# Substitutions in a nanobody against a WYL domain-containing protein

The starting design was a nanobody (VHH) modelled against the β-strands of a WYL domain-containing protein from Peribacillus. The target sequence may represent a single domain.

Target: MSEYWQLEKCSFAFYTENLKVMRSINRSYSDRIRITAEYFKDGKLRRKQYRFGNAELRRIRGYIASE

Starting design: QVQLVESGGGLVQAGDSLRLSCAASGRTSSLNNTAWFRQAPGKEREFVAAIDLDDGGEYYADSVRGRFTISKDNAKNTVNLRMNSLKSEDTAIYYCAAGRIPRFRDILNPREYDYWGQGTQVTVSS

A model of the two together, with the target as the first chain:
């Protein structure tokens, strides 16, 4: 499950529970998609929230569409 | 109606630990999140950590991940923030906040939280 929303002009949040998406973001090594918060349940990472700008919108939408 | 009272702030040295507590009273059964925010002089209030009161899940801002631990004490009806390896940049007023936050809302946004405490000062000297 993944979703994004706008925070302010040119700034967005991306929320994901999808470990494959998290790994894809990590593999892309982009300082334009930054981790802002991590969610843990029973000692396991379950969700991440990120911040990103307009340049990454196509990539983020691609992650959501591939789910 | 919910009231939140923070305690445990103080002056410490860099590398020290502190434990903050947030006591909640009133109609707390409708809340699903309790969080800590902090505000340093000249800066905006920023998210630190939150706990989901329904499932026990814990959120951490990236800047405190691995150093701070949020927990709930059901016997005392408190939410605690244990802060280890404190740095001078952790100096701020720490606020407890609570609300009912739907899954697709920004937990980092102070506007998502309905109830706020008065704050407790944490000062970390180097």
């Amino acid at each position: 499950m993944s979703e994004y929303w706008q925070l302010e002009k040119c700034s967005f949040a991306f929320y994901t529970e999808n470990l494959k998406v998290m790994r894809s973001i990590n593999r892309s090594y982009s300082d334009r998609i930054r981790i802002t918060a991590e969610y843990f349940k029973d000692g396991k990472l379950r969700r991440k929230q990120y911040r990103f700008g307009n340049a990454e919108l196509r990539r983020i939408r691609g992650y959501i569409a591939s789910e | 109606q919910v009231q939140l009272v923070e305690s445990g702030g103080g002056l410490v040295q860099a590398g020290d630990s502190l434990r903050l507590s947030c006591a909640a009273s009133g109609r707390t059964s409708s809340l699903n999140n309790t969080a800590w925010f902090r505000q340093a002089p000249g800066k905006e209030r920023e998210f630190v950590a939150a706990i989901d009161l329904d499932d026990g899940g814990e959120y951490y801002a990236d800047s405190v991940r691995g150093r701070f631990t949020i927990s709930k004490d059901n016997a005392k009806n408190t939410v605690n923030l244990r802060m280890n390896s404190l740095k001078s940049e952790d100096t701020a007023i720490y606020y407890c906040a609570a609300g009912r936050i739907p899954r697709f809302r920004d937990i980092l946004n102070p506007r998502e939280y309905d109830y706020w405490g008065q704050g407790t000062q944490v000062t970390v000297s180097s």

Residues are numbered sequentially along each chain, not by an antibody scheme. Nothing was measured: all structures were computed, and each change in binding reflects a model's assessment of the predicted interface.

The nanobody lay along a target strand, with its E58, Y60 and D62 making backbone hydrogen bonds to target F40, E38 and T36, respectively. Framework R65 formed a salt bridge with target E38. In CDR2, D55 and Y59 engaged target Y39, K41 and R47. From CDR3, F104, D106 and L108 reached a neighbouring surface that included target W5, Y15 and A37.

Each mutant was built on, and compared with, the best design so far, called the working design.

## D106→L

D106, in CDR3, rested against target W5 and hydrogen-bonded to target Q49. With leucine in its place, predicted affinity was essentially unchanged, and the substitution was not kept. L106 made no lasting contact, suggesting that the aspartate's interactions had contributed little.

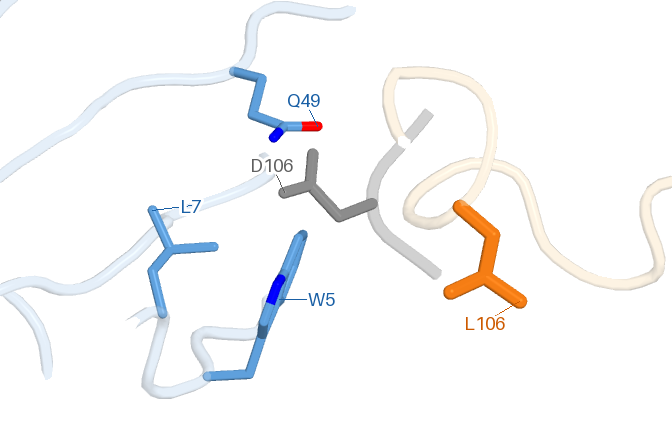
D106→L near target W5, L7 and Q49, with the old side chain in gray, the new one in orange and target residues in blue. Throughout, dashed lines are the polar contacts of just the one model drawn; the text follows the consensus of the predictions, so the two can differ.

## Y59→R

Y59, in CDR2, lay against target Y39 and hydrogen-bonded to target R47. The arginine mutant came out behind in the prediction and was discarded. The model could not place it reliably, so its contacts are unknown, although a positive charge near R47 could plausibly be repelled.

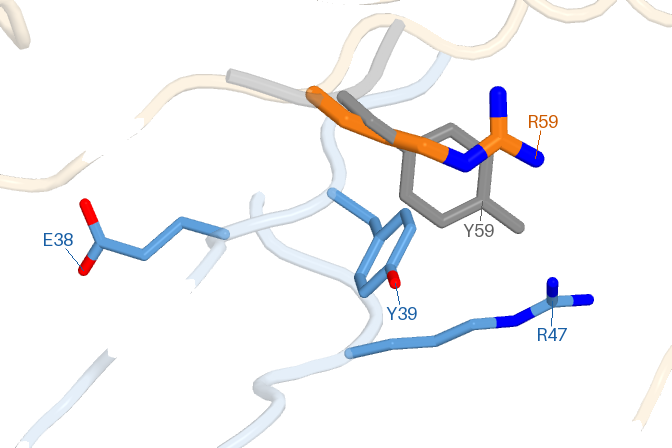
Y59→R beside target E38, Y39 and R47.

## Y59→F/R105→L

This mutant removed the hydroxyl from Y59, the partner of target R47, and replaced CDR3 residue R105, which grazed target W5. Predicted binding was weaker, and both substitutions were dropped. No dependable binding arrangement emerged, and the loss could not be assigned to either position.

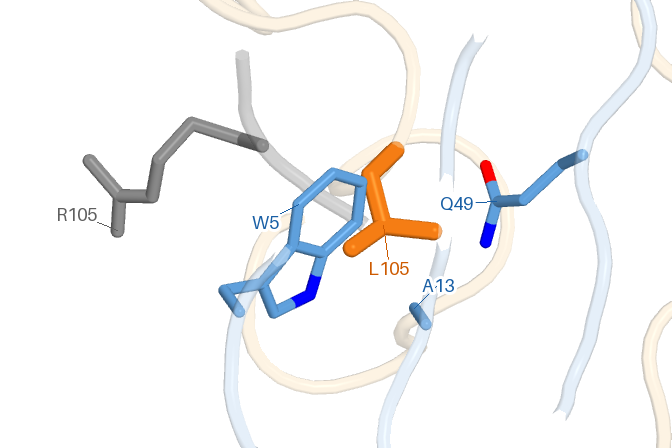
R105→L near target W5, A13 and Q49, with the mutant laid onto the earlier design's pose.

## G56→Y

G56, in CDR2, had no persistent contact with the target. Tyrosine left predicted affinity about where it was and was not adopted. The ring found no partner either, probably because this position lay outside the interface.

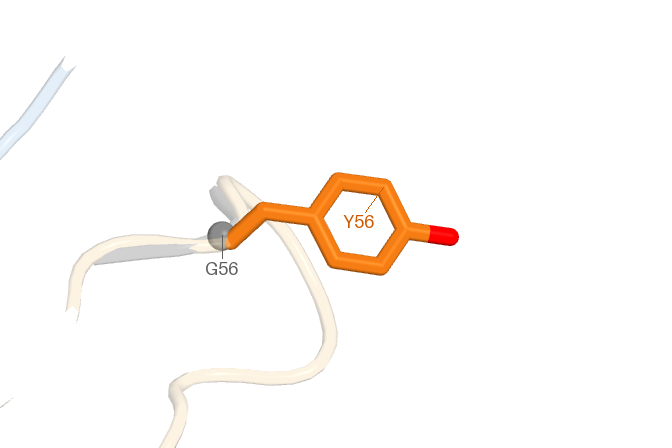
G56→Y, with no target residue close enough to be drawn.

## G57→Y

The next CDR2 residue, G57, brushed target Y39 and F40. Predicted affinity decreased with tyrosine, so glycine stayed. The mutant's placement was too uncertain to show why, though the loop as it then sat may have had difficulty accommodating a side chain.

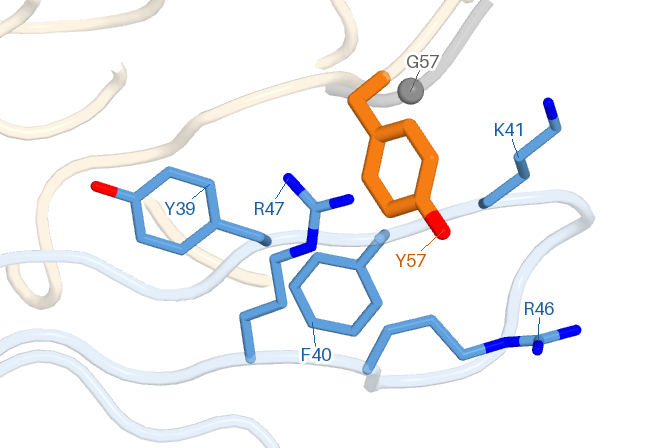
G57→Y beside target Y39, F40, K41, R46 and R47.

## G57→N/F104→L

Here G57, at the edge of target Y39 and F40, changed together with CDR3 residue F104, which contacted target M1, E3 and Y15. The pair came out behind in the prediction and was rejected. Without a trustworthy model of the complex, the effects of asparagine and leucine could not be separated.

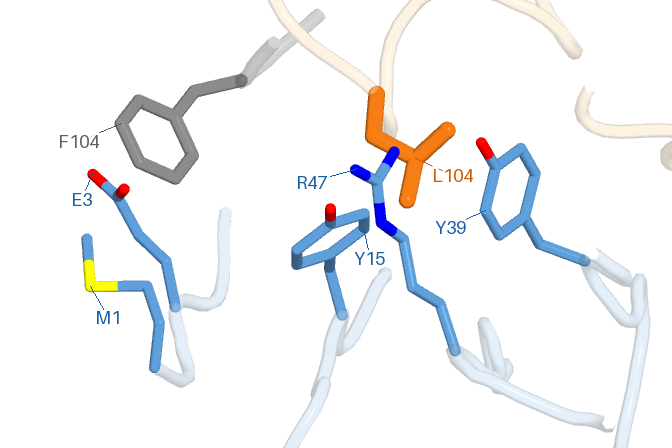
F104→L near target M1, E3, Y15, Y39 and R47, with the mutant laid onto the earlier design's pose.

## F104→I

Isoleucine replaced the ring that had touched target M1, E3 and Y15. The mutant finished level in the prediction and was not retained. I104 stayed against Y15 and reached target R47 instead of M1 and E3, while binder D62 gained side-by-side contact with target T36. An aromatic ring was apparently unnecessary at 104.

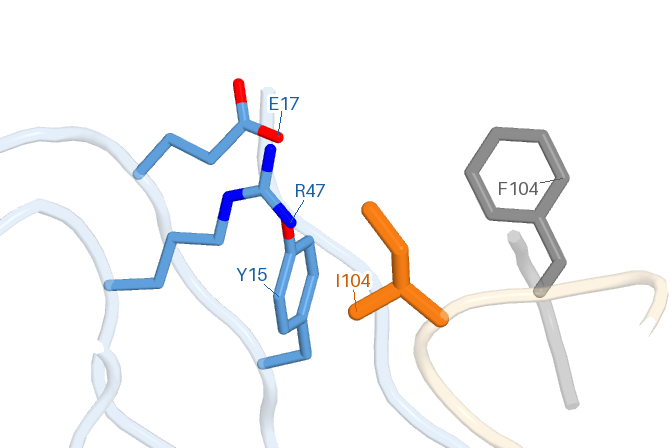
F104→I near target Y15, E17 and R47, with the old binder laid onto the new pose.

## I107→S

I107, in CDR3, made no regular contact with the target. Serine had little effect on predicted binding, and the working design stood. S107 was equally unengaged. Elsewhere, binder F104 gained contact with target Y39 and binder Y59 lost its hydrogen bond to target R47, hinting that this bond was dispensable.

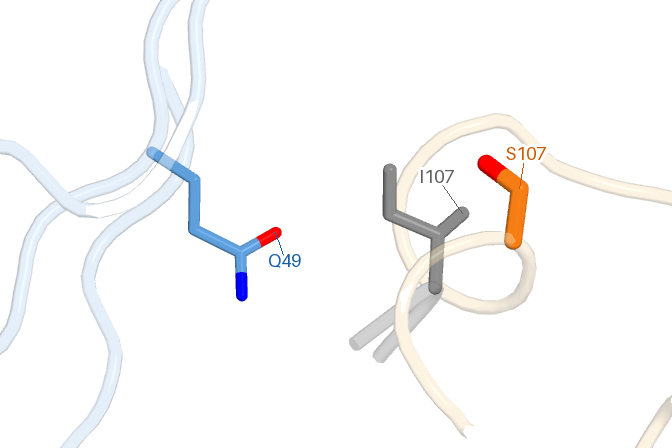
I107→S near target Q49.

## G57→D

Aspartate put a negative charge where G57 had skimmed target Y39 and F40. Predicted binding was weaker, and the mutant was set aside. Target K41 might have offered a complementary charge, but the complex was too poorly defined to reveal any pairing or explain the loss.

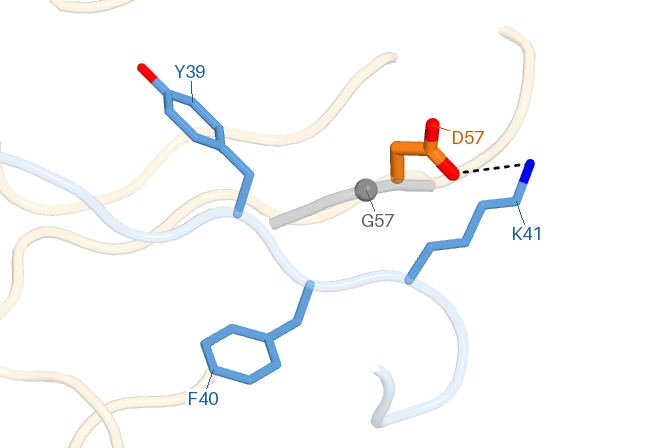
G57→D beside target Y39, F40 and K41.

## G57→L/E58→V

Two adjacent CDR2 residues became hydrophobic: the lightly engaged G57, and E58, whose backbone paired with that of target F40. Predicted affinity decreased, and neither substitution was kept. Again the model found no convincing placement. Every mutant altering G57 in the starting design had now behaved this way, so valine could not be singled out.

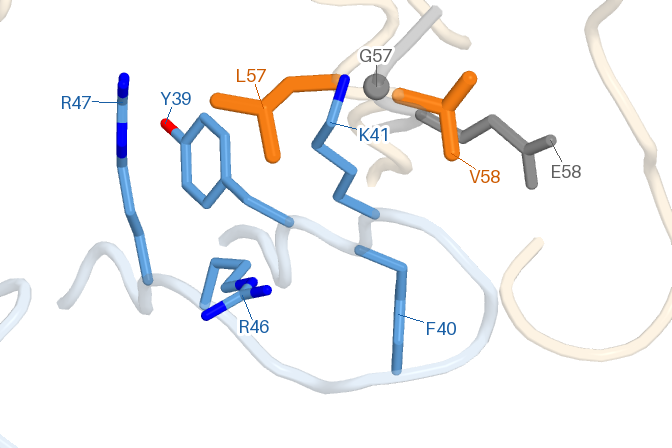
G57→L/E58→V beside target Y39, F40, K41, R46 and R47.

## D55→A/Y59→A

Two CDR2 side chains were shortened. D55 had hydrogen-bonded to target Y39 and made a backbone hydrogen bond to target K41, while Y59 had touched Y39 and bonded to target R47. The mutant came out ahead in the prediction and became the working design.

A55 kept the backbone bond and A59 still touched Y39, but both side-chain hydrogen bonds were gone. Binder F104 now lay against target Y39 and R47 as well as Y15, and binder D62 settled against target T36. Trimming CDR2 may have given CDR3 access to Y39, although this mutant could not show which alanine mattered.

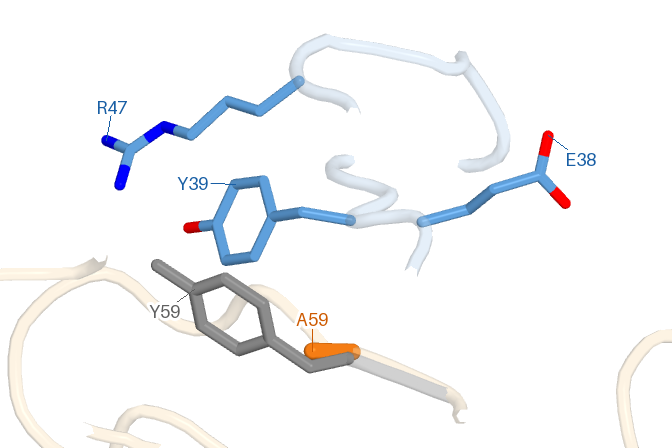
Y59→A beside target E38, Y39 and R47.

## F104→P

Proline replaced F104, now in contact with target Y15, Y39 and R47. Predicted affinity increased greatly, and the substitution was carried forward.

P104 stayed against Y15 and R47 and made a backbone hydrogen bond to Y39. Binder R105 gained contact with target Y15 and a backbone hydrogen bond to target Q49, and binder I107 reached Y39. Proline restricts backbone rotation, so it probably held CDR3 in a shape that presented its main chain to the target. Isoleucine, tried before the alanines were introduced, offered no such ring constraint.

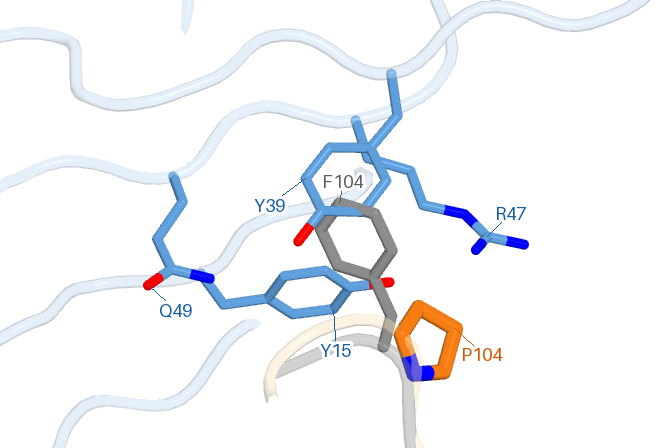
F104→P among target Y15, Y39, R47 and Q49.

## N33→I

N33, in CDR1, did not engage the target. Predicted binding was about the same with isoleucine, and the mutant was not adopted. I33 also stayed out of the interface. Binder P104 leaned against target Y39, with no evident benefit.

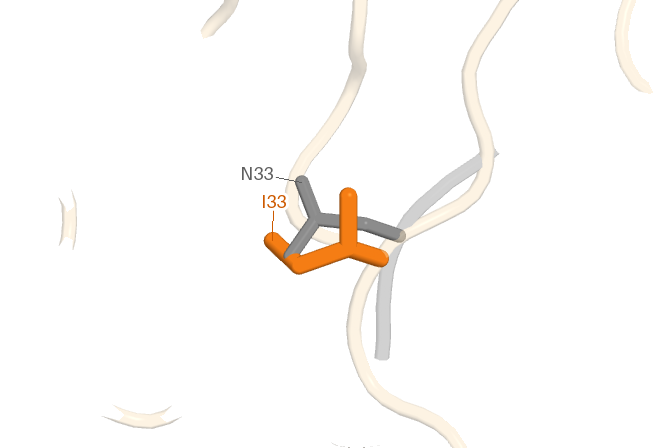
N33→I, with no target residue near enough to be shown.

## L108→F

L108, in CDR3, sat against target A37 and Q49. The phenylalanine mutant came out far behind in the prediction, so leucine remained. F108 touched the same residues, but the backbone hydrogen bonds from binder P104 to target Y39 and from binder R105 to Q49 disappeared. The larger ring probably propped the loop away from the surface.

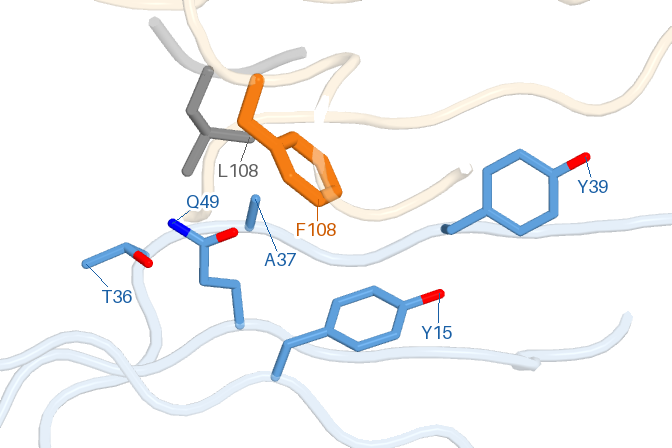
L108→F among target Y15, T36, A37, Y39 and Q49.

## G56→A

In the working design, G56 made only glancing contact with target K41. Alanine produced no appreciable change in predicted affinity and was not kept. A56 had no consistent partner, and like the earlier tyrosine it suggested a tolerant position with little to offer.

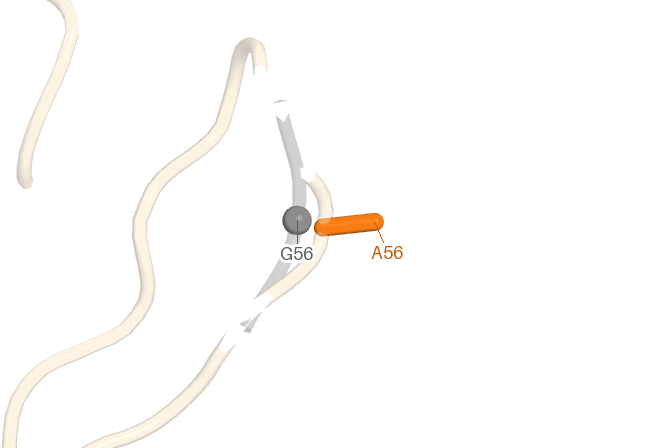
G56→A, with no target residue within drawing range.

## R105→S

R105 now stretched across target E3, W5 and Y15, forming a salt bridge with E3 and a backbone hydrogen bond to target Q49. With serine, predicted binding was weaker, and arginine was retained. S105 kept the backbone bond, touched both aromatic residues and hydrogen-bonded to E3, while binder R103 took over the salt bridge. Since the charge pairing was replaced, the loss more likely came from a short side chain covering less of the rings.

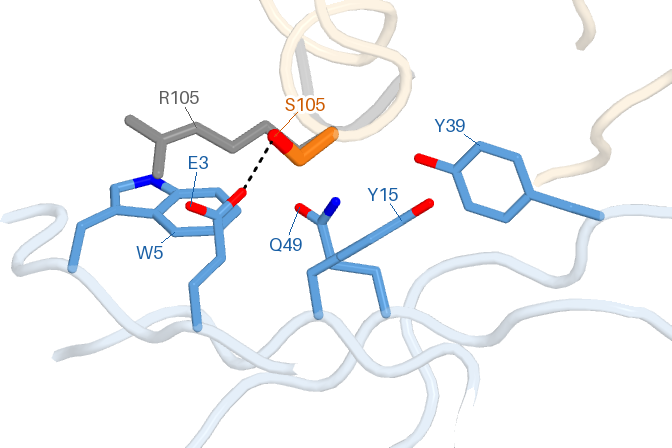
R105→S among target E3, W5, Y15, Y39 and Q49.

## G57→V/R105→M

G57 lay just within reach of target F40 and K41, and R105 spanned target E3, W5 and Y15. Replacing both gave a tie in the prediction, and the working design was unchanged.

V57 rested on target Y39 and K41. M105 covered target M1, W5 and Y15 and kept the backbone bond to target Q49, while binder R103 again paired with E3. Methionine's length may have preserved what serine could not, although a gain at one position could have masked a loss at the other.

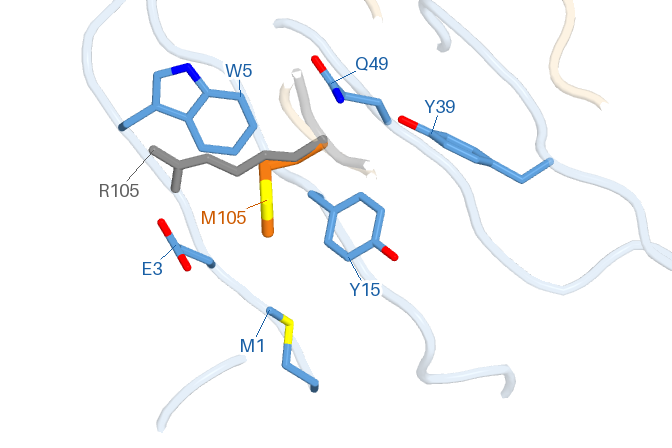
R105→M among target M1, E3, W5, Y15, Y39 and Q49.

## N33→I/A59→Y

This mutant changed the uninvolved N33 and restored tyrosine at 59, where alanine touched target Y39. Predicted affinity decreased sharply, and the pair was discarded.

I33 remained out of contact, and Y59 recovered its hydrogen bond to target R47. However, binder P104 and R105 lost their backbone bonds to target Y39 and Q49, and binder I107 lost Y39. Because N33→I alone had been neutral, tyrosine was the likely cause, perhaps by occupying space that CDR3 needed.

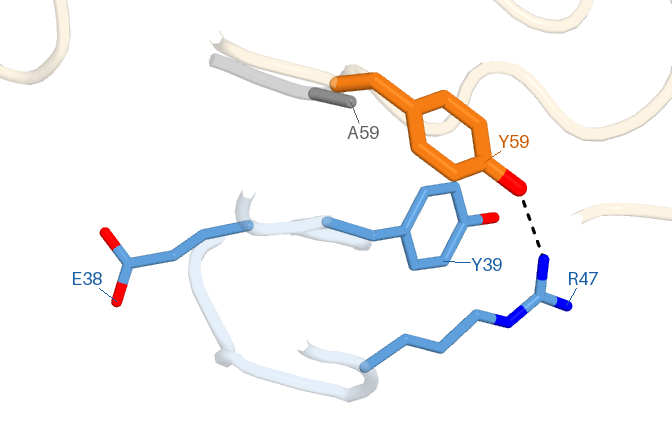
A59→Y beside target E38, Y39 and R47.

## N33→I/G57→W

N33, away from the target, was replaced together with G57, which grazed target F40 and K41. Predicted binding was stronger, and both substitutions were carried forward.

I33 again touched nothing on the target, whereas W57 lay against Y39 and K41. Binder E58 closed against F40 and binder P104 against Y39, while binder L108 lost contact with target Q49. Given the neutrality of N33→I alone, tryptophan probably supplied the gain, its broad ring suiting an aromatic neighbour and the lysine's hydrocarbon chain. The earlier losses at 57 had all occurred with D55, Y59 and F104 present, so room for a side chain may have depended on changing those residues.

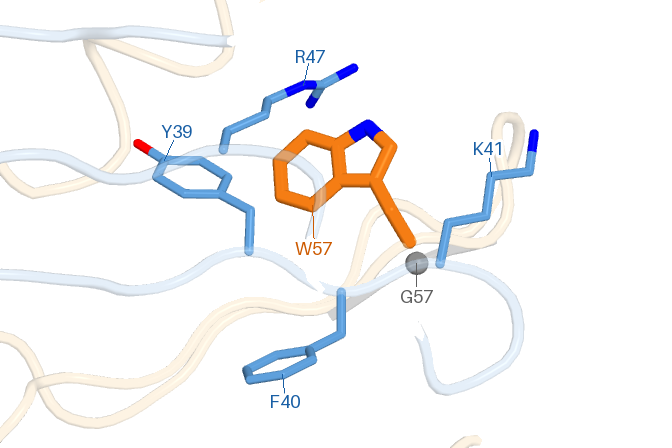
G57→W beside target Y39, F40, K41 and R47.

## The final design

The best design carried N33→I/D55→A/G57→W/Y59→A/F104→P. It came out far ahead of the start in the prediction, with a confidently modelled interface.

Final design: QVQLVESGGGLVQAGDSLRLSCAASGRTSSLNITAWFRQAPGKEREFVAAIDLDAGWEAYADSVRGRFTISKDNAKNTVNLRMNSLKSEDTAIYYCAAGRIPRPRDILNPREYDYWGQGTQVTVSS

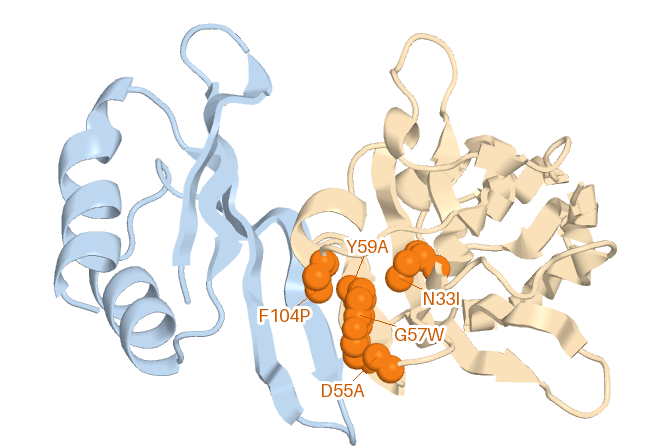
The final complex, with the target in pale blue, the binder in pale orange and the side chains that differ from the start as orange spheres.

## What this target wants from a binder

The predictions favored a binder that followed the target strand from T36 to K41, with backbone hydrogen bonds at binder positions 55, 58, 60 and 62. Framework Y60 and R65 flanked target F40, and R65 paired with target E38, though neither binder residue was varied.

Target Y39 was the focus of the improved interface. Around it, the models preferred a small residue at binder position 59, proline at 104 and, with those and A55 in place, tryptophan at 57. Position 105 appeared to need a long side chain across target W5 and Y15, and leucine suited 108 beside target A37. Substitutions at 33, 56, 106 and 107 made little difference when tried alone.

The predictions disfavored bulk at 59 or 108, serine at 105, and filling 57 in the otherwise unadjusted starting design. Both large predicted losses coincided with the disappearance of CDR3's backbone hydrogen bonds to target Y39 and Q49, so the models favored preserving those bonds over recovering a side-chain bond to target R47.